Substitutions in a nanobody designed against a halobacterial DUF7344 protein

The target was a DUF7344 domain-containing protein from Halobacteria. Its site was a mostly helical surface of aromatic, aliphatic and polar side chains, with some arginines and adjoining strand residues.

Target sequence: MDLRRFLSSRIARKPPAIDLAPDDVYTVLSAERRRHVLLILDGNVAGKVPLRELARQVASRETDTERSAVSTDSIQPTYVSLYQSHLPVLDRHGAVEWDQELNLICEGNSVSGLANIIREIDDRTQHD

Starting nanobody sequence: QVQLVESGGGVVQAGGSLRLSCAASGSISSGDSMAWYRQAPGNVRRLVAAIYSNTDYPNYEDSVRGRFTISRDNAENTVSLQMNSLKPEDTAIYYCNVMKIVIDVDWVELSWGQGTQVTVSS

Predicted structure:
């Protein structure tokens, strides 16, 4: 039994891996809507979400409104912004995989690590 | 099907300005998004600026924010892009786009113009 390896794994928690360069991480995390997308995907058991549902959950977070209460009219600007701006950035850097034919957003390998960074920043910058 | 005709491309020196215009024929509703995309040689087509007609707030790619201004005339079904402080990196084919969506069935239809070349010389 390698005691050094055992103690290392028990004392230091290994952060989830992020398979993006640091500058790409800053790009991906620089927009609030992209941070919402990453948190939503990290919390999703299937690791994939239709774009309409993703837009609904982002709109829910931005307006502090229950998901079932978010109207189609209030989802539409978020849907357009995700489609035109944010999903291309996330997909290009490998943070998500966007199947545009099915309009399905799948988590990439780095979603868990990126979401942990977001939560760590929120925890350290928390306001009352 | 919406048909889109771009105009206003050309060759300009760095620091110069160009104004692109796009006329849409066919049915454009107030809920449709109008946008400009560009494609540099060897790259994929990427958003430059978009305007969602139910809101007054345009969306810009970070690299053009503060230099480019998108505007939309709903009565004339036109979208324009004022490009100031042009850089060699702005050299690309610029495409007009209309995006129609039906959110309830997660459906998207994109219409594209033929493209207009913008070349910024140093």
């Amino acid at each position: 039994m390698d005691l050094r390896r055992f103690l290392s794994s028990r004392i230091a928690r290994k952060p989830p891996a992020i398979d993006l360069a640091p500058d790409d991480v800053y790009t991906v995390l620089s927009a609030e809507r992209r941070r919402h997308v990453l948190l939503i995907l990290d919390g999703n058991v299937a690791g994939k979400v239709p774009l309409r549902e993703l837009a609904r959950q982002v709109a829910s977070r931005e307006t502090d409104t229950e998901r079932s209460a978010v109207s189609t009219d209030s989802i539409q600007p978020t849907y357009v912004s995700l489609y035109q701006s944010h999903l291309p950035v996330l997909d290009r850097h490998g943070a998500v995989e966007w199947d545009q034919e099915l309009n399905l957003i799948c988590e990439g390998n780095s979603v868990s690590g990126l979401a942990n960074i977001i939560r760590e920043i929120d925890d350290r910058t928390q306001h009352d | 099907q919406v048909q889109l005709v771009e105009s206003g491309g050309g060759v300009v020196q760095a620091g110069g300005s160009l104004r692109l215009s796009c006329a849409a024929s066919g049915s454009i509703s107030s809920g449709d998004s109008m946008a400009w995309y560009r494609q540099a040689p060897g790259n994929v087509r990427r958003l430059v600026a978009a305007i969602y007609s139910n809101t007054d707030y345009p969306n810009y790619e970070d690299s053009v924010r503060g230099r480019f201004t998108i505007s939309r005339d709903n009565a004339e079904n036109t979208v324009s892009l004022q490009m100031n402080s042009l850089k060699p990196e702005d050299t690309a084919i610029y495409y007009c786009n209309v995006m129609k969506i039906v959110i309830d069935v997660d459906w998207v239809e994109l219409s594209w113009g033929q493209g207009t070349q913008v070349t910024v010389s140093s």

All structures were computer models, and effects on binding were predicted from their interfaces rather than measured. Residues were numbered sequentially along each chain, not by an antibody scheme. Each trial modified the working design, the best so far, and was compared with it.

Trial 1 combined S33V in CDR1, Y52I in CDR2 and I101L in CDR3. Binder S33 had hydrogen-bonded to target Q84, Y52 had bonded to target Q76 and touched V80, and I101 had lain against target Q76 and Y79. The variant was expected to be a much weaker binder and was dropped. It could not be placed reliably on the target. Removing hydrogen bonds to both glutamines at once may have been too costly in this background.

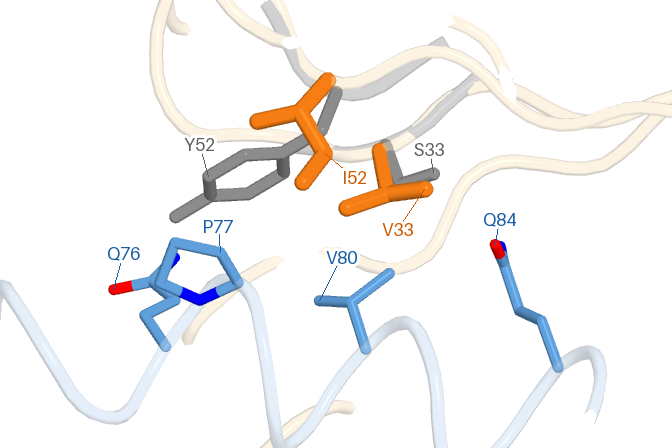
Y52I and S33V are overlaid on the earlier pose, with old side chains gray, new ones orange and target Q76, P77, V80 and Q84 blue. These views use one predicted model apiece and draw its polar contacts as dashes; the text follows the consensus of the predictions, so the two can differ.

Trial 2 introduced G31Y in CDR1, N97S and I103T in CDR3. Binder G31 and N97 had grazed target Q76 and Q84, respectively, while I103 had nestled among target R52, T72, I75, Q76 and Y79. A weaker binder was predicted. Of that patch, T103 retained only R52, and neither Y31 nor S97 engaged the target consistently. The smaller, more polar threonine probably covered the patch poorly.

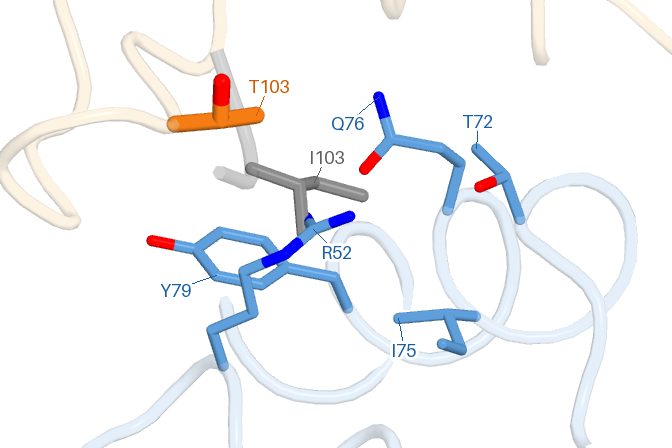
I103T is shown with target R52, T72, I75, Q76 and Y79.

Trial 3 made Y57W in CDR2, with I101L and L110N in CDR3. Binder Y57 had lacked a stable contact, I101 had touched target Q76 and Y79, and L110 had rested on target Y83. The result was expected to be a stronger binder and became the working design. N110 hydrogen-bonded to target Y83, L101 stayed against target Y79, and W57 remained unengaged. Binder N97 gained a bond to target Q84, while D106 lost its bond to the target L51 backbone. An amide may suit the hydroxyl-bearing Y83 better than leucine does, although no substitution was isolated.

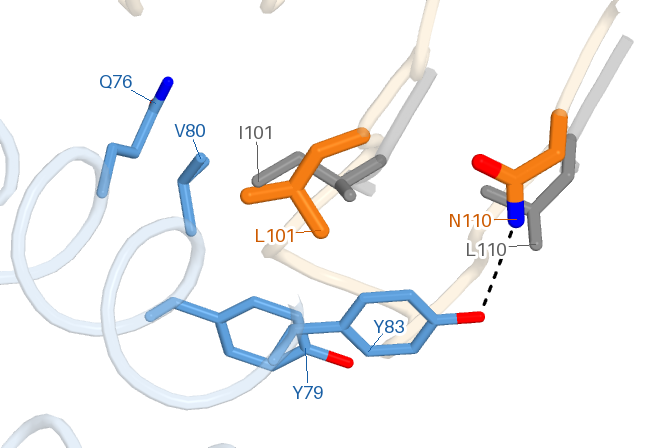
I101L and L110N are shown with target Q76, Y79, V80 and Y83.

Trial 4 tested Y52P and D56S in CDR2 with D106Q in CDR3. Binder Y52 had contacted target Q76, P77 and V80, D56 had no regular partner, and D106 had lain against target R52 while hydrogen-bonding to Y79 and N103. This variant was expected to bind more weakly. P52 reached only target V80, Q106 merely brushed the aspartate's partners, and binder I103 lost hold of target R52. The longer, neutral glutamine plausibly fitted poorly beside that arginine, though proline may also have altered CDR2.

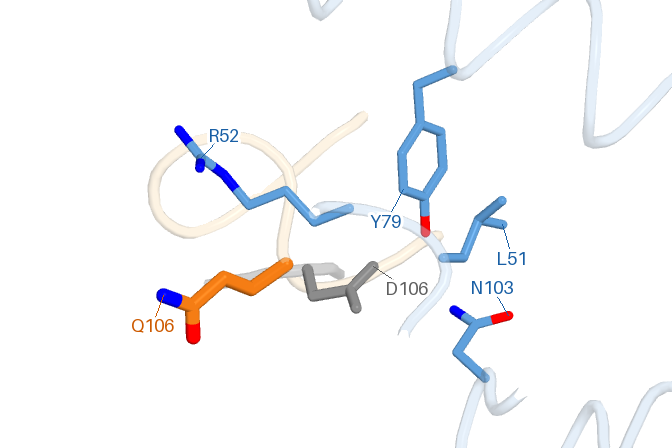
D106Q is shown with target L51, R52, Y79 and N103.

Trial 5 comprised S33F, N59S in CDR2, and D106F. Binder S33 had bonded to target Q84, N59 had skimmed target S81 and S85, and D106 had engaged target R52, Y79 and N103. Predicted binding fell sharply, and no dependable pose emerged. Both phenylalanines put bulky rings where small side chains had made hydrogen bonds, so either could have disrupted the fit.

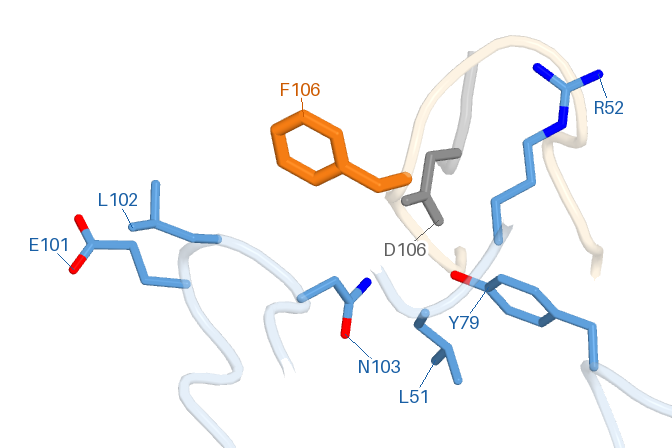
D106F is shown with target L51, R52, Y79, E101, L102 and N103.

Trial 6 brought together D56G, N59P and L101S. Binder D56 had been unengaged, N59 had lightly touched target S81 and S85, and L101 had leaned on target Y79. Expected binding was about the same, so the working design stood. P59 settled against target S85, and S101 hydrogen-bonded to target Q76 while still touching Y79. Binder M99 and D106 no longer packed against that tyrosine, which may have offset the gains.

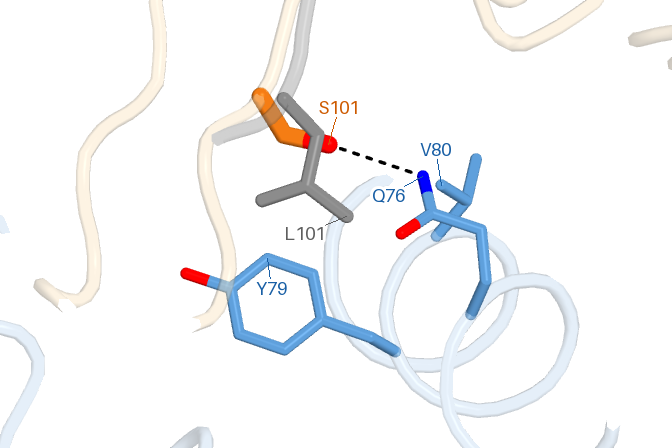
L101S is shown with target Q76, Y79 and V80.

Trial 7 changed CDR3 through L101D, I103V and N110F. Binder L101 had touched target Y79, I103 had covered target R52, I75, Q76 and Y79, and N110 had bonded to target Y83. The model predicted a far weaker binder and gave no trustworthy placement. Possible costs included a carboxylate beside an aromatic ring, less hydrophobic bulk at binder position 103 and removal of the hydrogen-bonding amide.

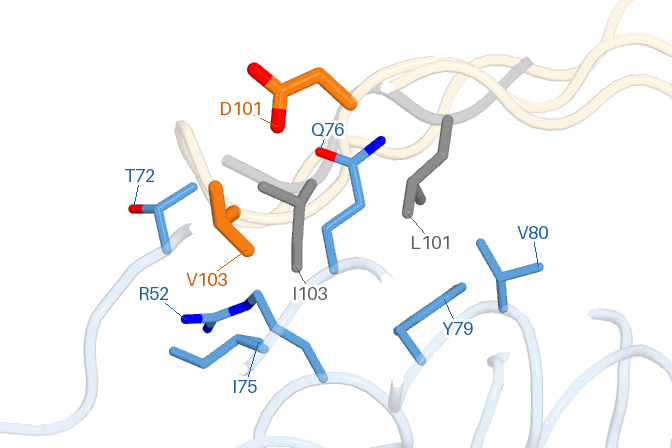
I103V and L101D are shown with target R52, T72, I75, Q76, Y79 and V80.

Trial 8 paired S33V with D106F. Binder S33 had hydrogen-bonded to target Q84, and D106 to target Y79 and N103. The pair was expected to make a much weaker binder, and its pose was unresolved. As D106F also appeared in trial 5, suspicion fell on replacing a compact acid with a large nonpolar ring, though both trials also altered binder position 33.

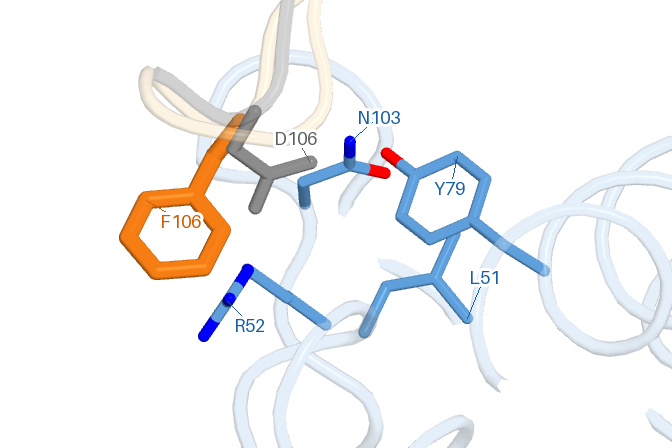
D106F is shown with target L51, R52, Y79 and N103.

Trial 9 introduced A50Q in CDR2, Y52I and I103Y. Binder A50 had just reached target Q84, Y52 had bonded to target Q76 and covered P77 and V80, and I103 had occupied the patch between target R52 and Y79. The variant was expected to be a comparable binder and was not adopted. Q50 hydrogen-bonded to target Q84, I52 kept target P77 and V80, and Y103 covered the isoleucine's patch plus target T72. Binder D106, however, lost its bonds to target Y79 and N103. The patch apparently had room for a ring, with gains and losses roughly cancelling.

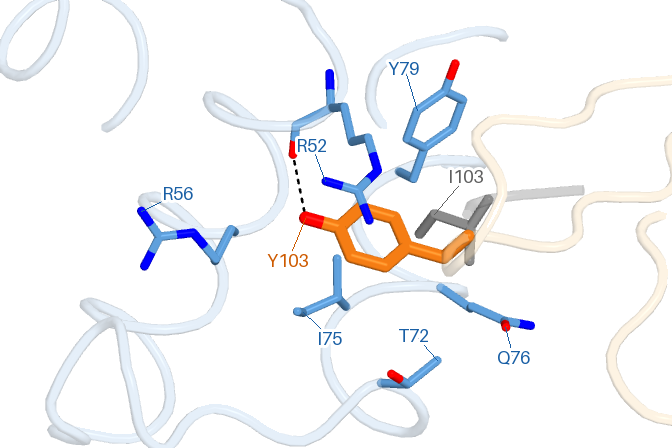
I103Y is shown with target R52, R56, T72, I75, Q76 and Y79.

Trial 10 combined S33V with D104E in CDR3. Binder S33 had bonded to target Q84, and the D104 backbone to target R52. A stronger binder was expected, and both substitutions were carried forward. V33 packed against target V80, whereas E104 only brushed target R52 and T72. Binder D106 added contact with target L51 and a backbone bond to N103, framework V44 replaced R46 against target R92, and binder N97 lost its bond to target Q84. Nonpolar contact between the valines may have helped, but it was not separated from the effect of D104E.

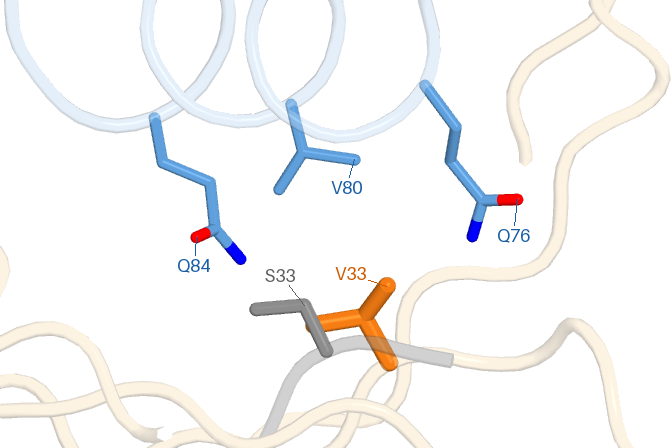
S33V is shown with target Q76, V80 and Q84.

Trial 11 tested E104F and N110Q. Binder E104 had made marginal contact with target R52 and T72, and N110 had bonded to target Y83. Binding was predicted to be far weaker, with no well-defined complex. Removing an acid near the arginine or lengthening the amide beside the tyrosine could have been responsible.

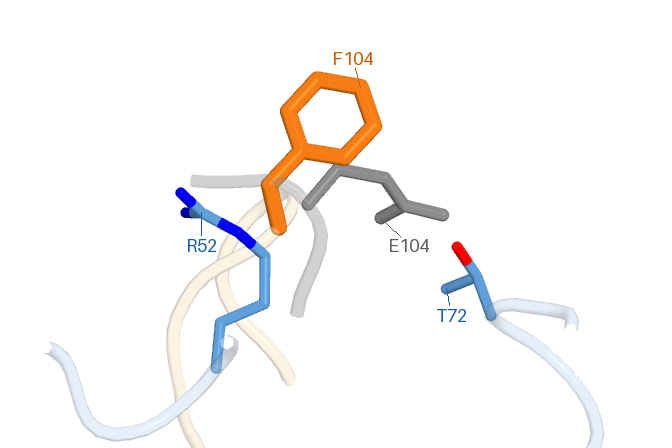
E104F is overlaid on the earlier pose beside target R52 and T72.

Trial 12 made L101V, I103V and N110K. Binder L101 had touched target Y79, I103 had spanned target T72, I75, Q76 and Y79, and N110 had bonded to target Y83. This combination was expected to be a much weaker binder. V101 kept its contact, but V103 no longer reached target T72 or I75, and K110 lay against target Y83 without a hydrogen bond. As in trial 7, reduced reach at binder position 103 and loss of the asparagine were plausible causes.

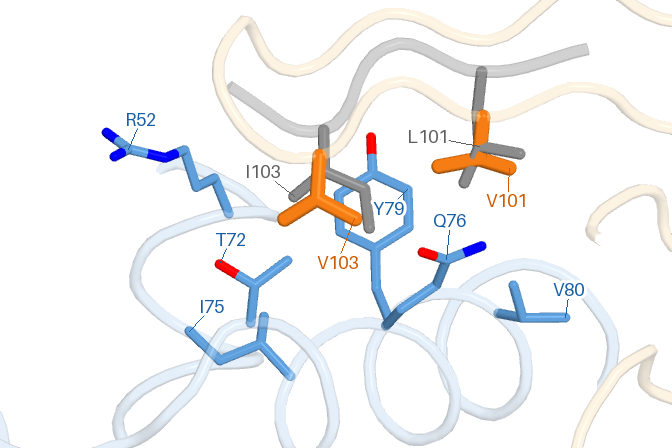
I103V and L101V are shown with target R52, T72, I75, Q76, Y79 and V80.

Trial 13 comprised G31S, Y52I and the CDR2 substitution P58L. Binder G31 had grazed target Q76, Y52 now rested on target P77 and V80 without its earlier hydrogen bond, and P58 had no lasting contact. The variant was expected to bind more strongly and became the working design. The S31 backbone bonded to target Q76, I52 packed against the same residue, and L58 remained unengaged. Binder W57 now covered target P77 and V80, suggesting that a smaller residue at 52 or removal of the neighboring proline let the tryptophan settle there. The design now held every substitution from trial 1, indicating that their effect depended on the surrounding sequence.

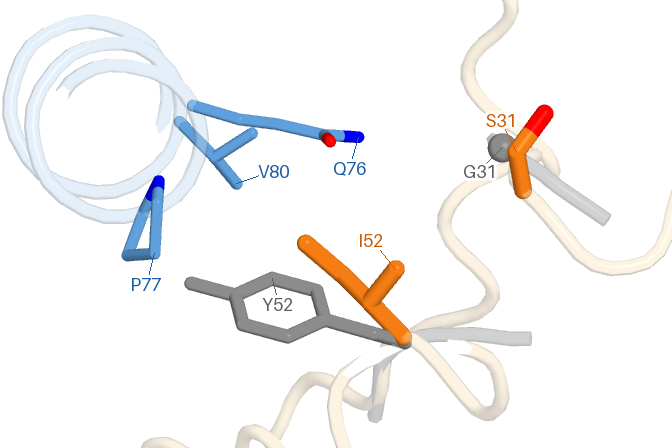
Y52I and G31S are shown with target Q76, P77 and V80.

Trial 14 introduced T55D in CDR2, N97V and D106L. Binder T55 and N97 had lightly touched target Q76 and Q84, respectively. D106 had contacted target L51 and formed hydrogen bonds with R52, Y79 and N103. A far weaker binder was expected, and its placement was uncertain. Leucine resembles aspartate in shape but cannot form side-chain hydrogen bonds, making D106L the likeliest, though unproven, cause.

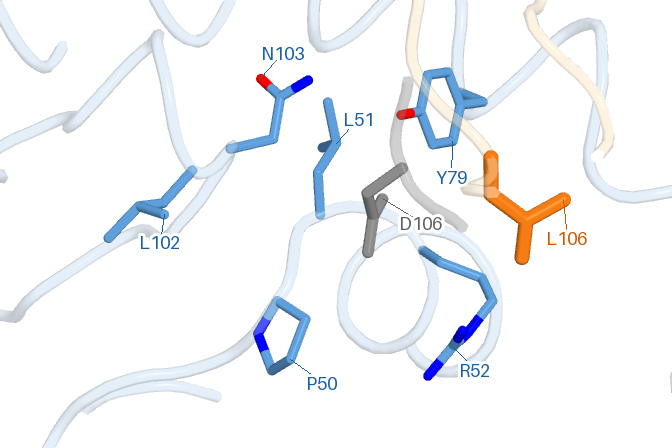
D106L is overlaid on the earlier pose beside target P50, L51, R52, Y79, L102 and N103.

Trial 15 combined D56G with V105T and W107Y in CDR3. Binder D56 and V105 had lacked consistent partners, and W107 had skimmed target Y79. Predicted binding was essentially unchanged, and the working design was kept. None of the new residues engaged the target steadily, which probably explained the tolerance.

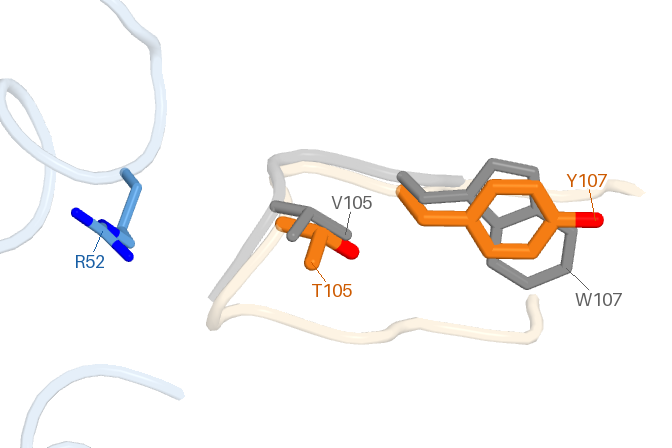
W107Y and V105T are shown with target R52.

Trial 16 tested S53T in CDR2 with V102D and V105T in CDR3, all at positions without persistent target contact. The variant was expected to bind about as well and was not retained. The new side chains also stayed unengaged. Hydrogen bonds appeared from binder N59 to target S85 and from binder E104 to target T72, but the contacts did not explain why these brought no benefit.

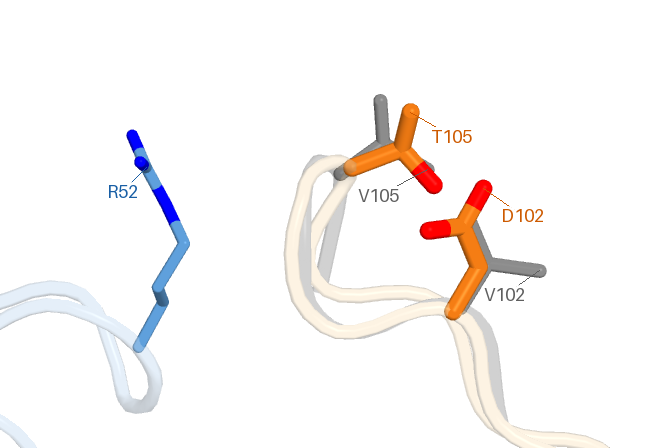
V105T and V102D are shown with target R52.

Trial 17 made N59Q, I103F and D106N. Binder N59 had brushed target S81 and S85, I103 had covered target R52, I75, Q76 and Y79, and D106 had engaged target L51, R52, Y79 and N103. The result was expected to be a much weaker binder. Nevertheless, Q59 bonded to target S81, and N106 to target Y79 and the backbone of R52, L102 and N103. Neither F103 nor binder I52 packed against target Q76 any longer. That loss, or removal of the negative charge beside target R52, may have outweighed the hydrogen bonding.

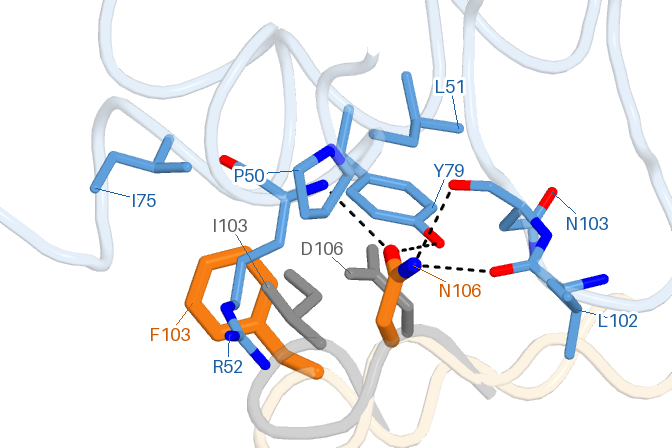
D106N and I103F are shown with target P50, L51, R52, I75, Y79, L102 and N103.

The best design overall came from trial 13 and carried G31S, S33V, Y52I, Y57W, P58L, I101L, D104E and L110N. It was expected to be a much stronger binder than the starting nanobody, and its interface was modelled with confidence.

Final nanobody sequence: QVQLVESGGGVVQAGGSLRLSCAASGSISSSDVMAWYRQAPGNVRRLVAAIISNTDWLNYEDSVRGRFTISRDNAENTVSLQMNSLKPEDTAIYYCNVMKLVIEVDWVENSWGQGTQVTVSS

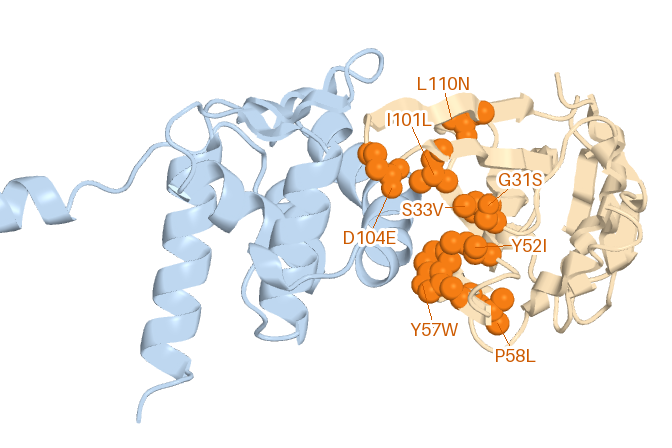
The final complex is shown with the target pale blue, the binder pale orange and side chains that differ from the start as orange spheres.

Taken together, the predictions favored a CDR3 with aspartate at 106, beside target R52, Y79 and N103, and a sizeable hydrophobic residue at 103, against target I75, Q76 and Y79. Isoleucine served there, and tyrosine was tolerated in one combination. They also favored asparagine at 110 to hydrogen-bond with target Y83, while binder M99, L101 and V108 covered the target's Y79 and Y83. In the other loops, the preferred arrangement placed nonpolar V33, I52 and W57 over target Q76, P77 and V80, with the binder S31 backbone bonded to Q76.

The predictions disfavored every variant that replaced binder D106, shortened I103 to valine or threonine, or exchanged N110, although each such change came with others. Binder positions 53, 56, 102, 105 and 107 tolerated substitution, and additional hydrogen bonds did not by themselves ensure stronger predicted binding.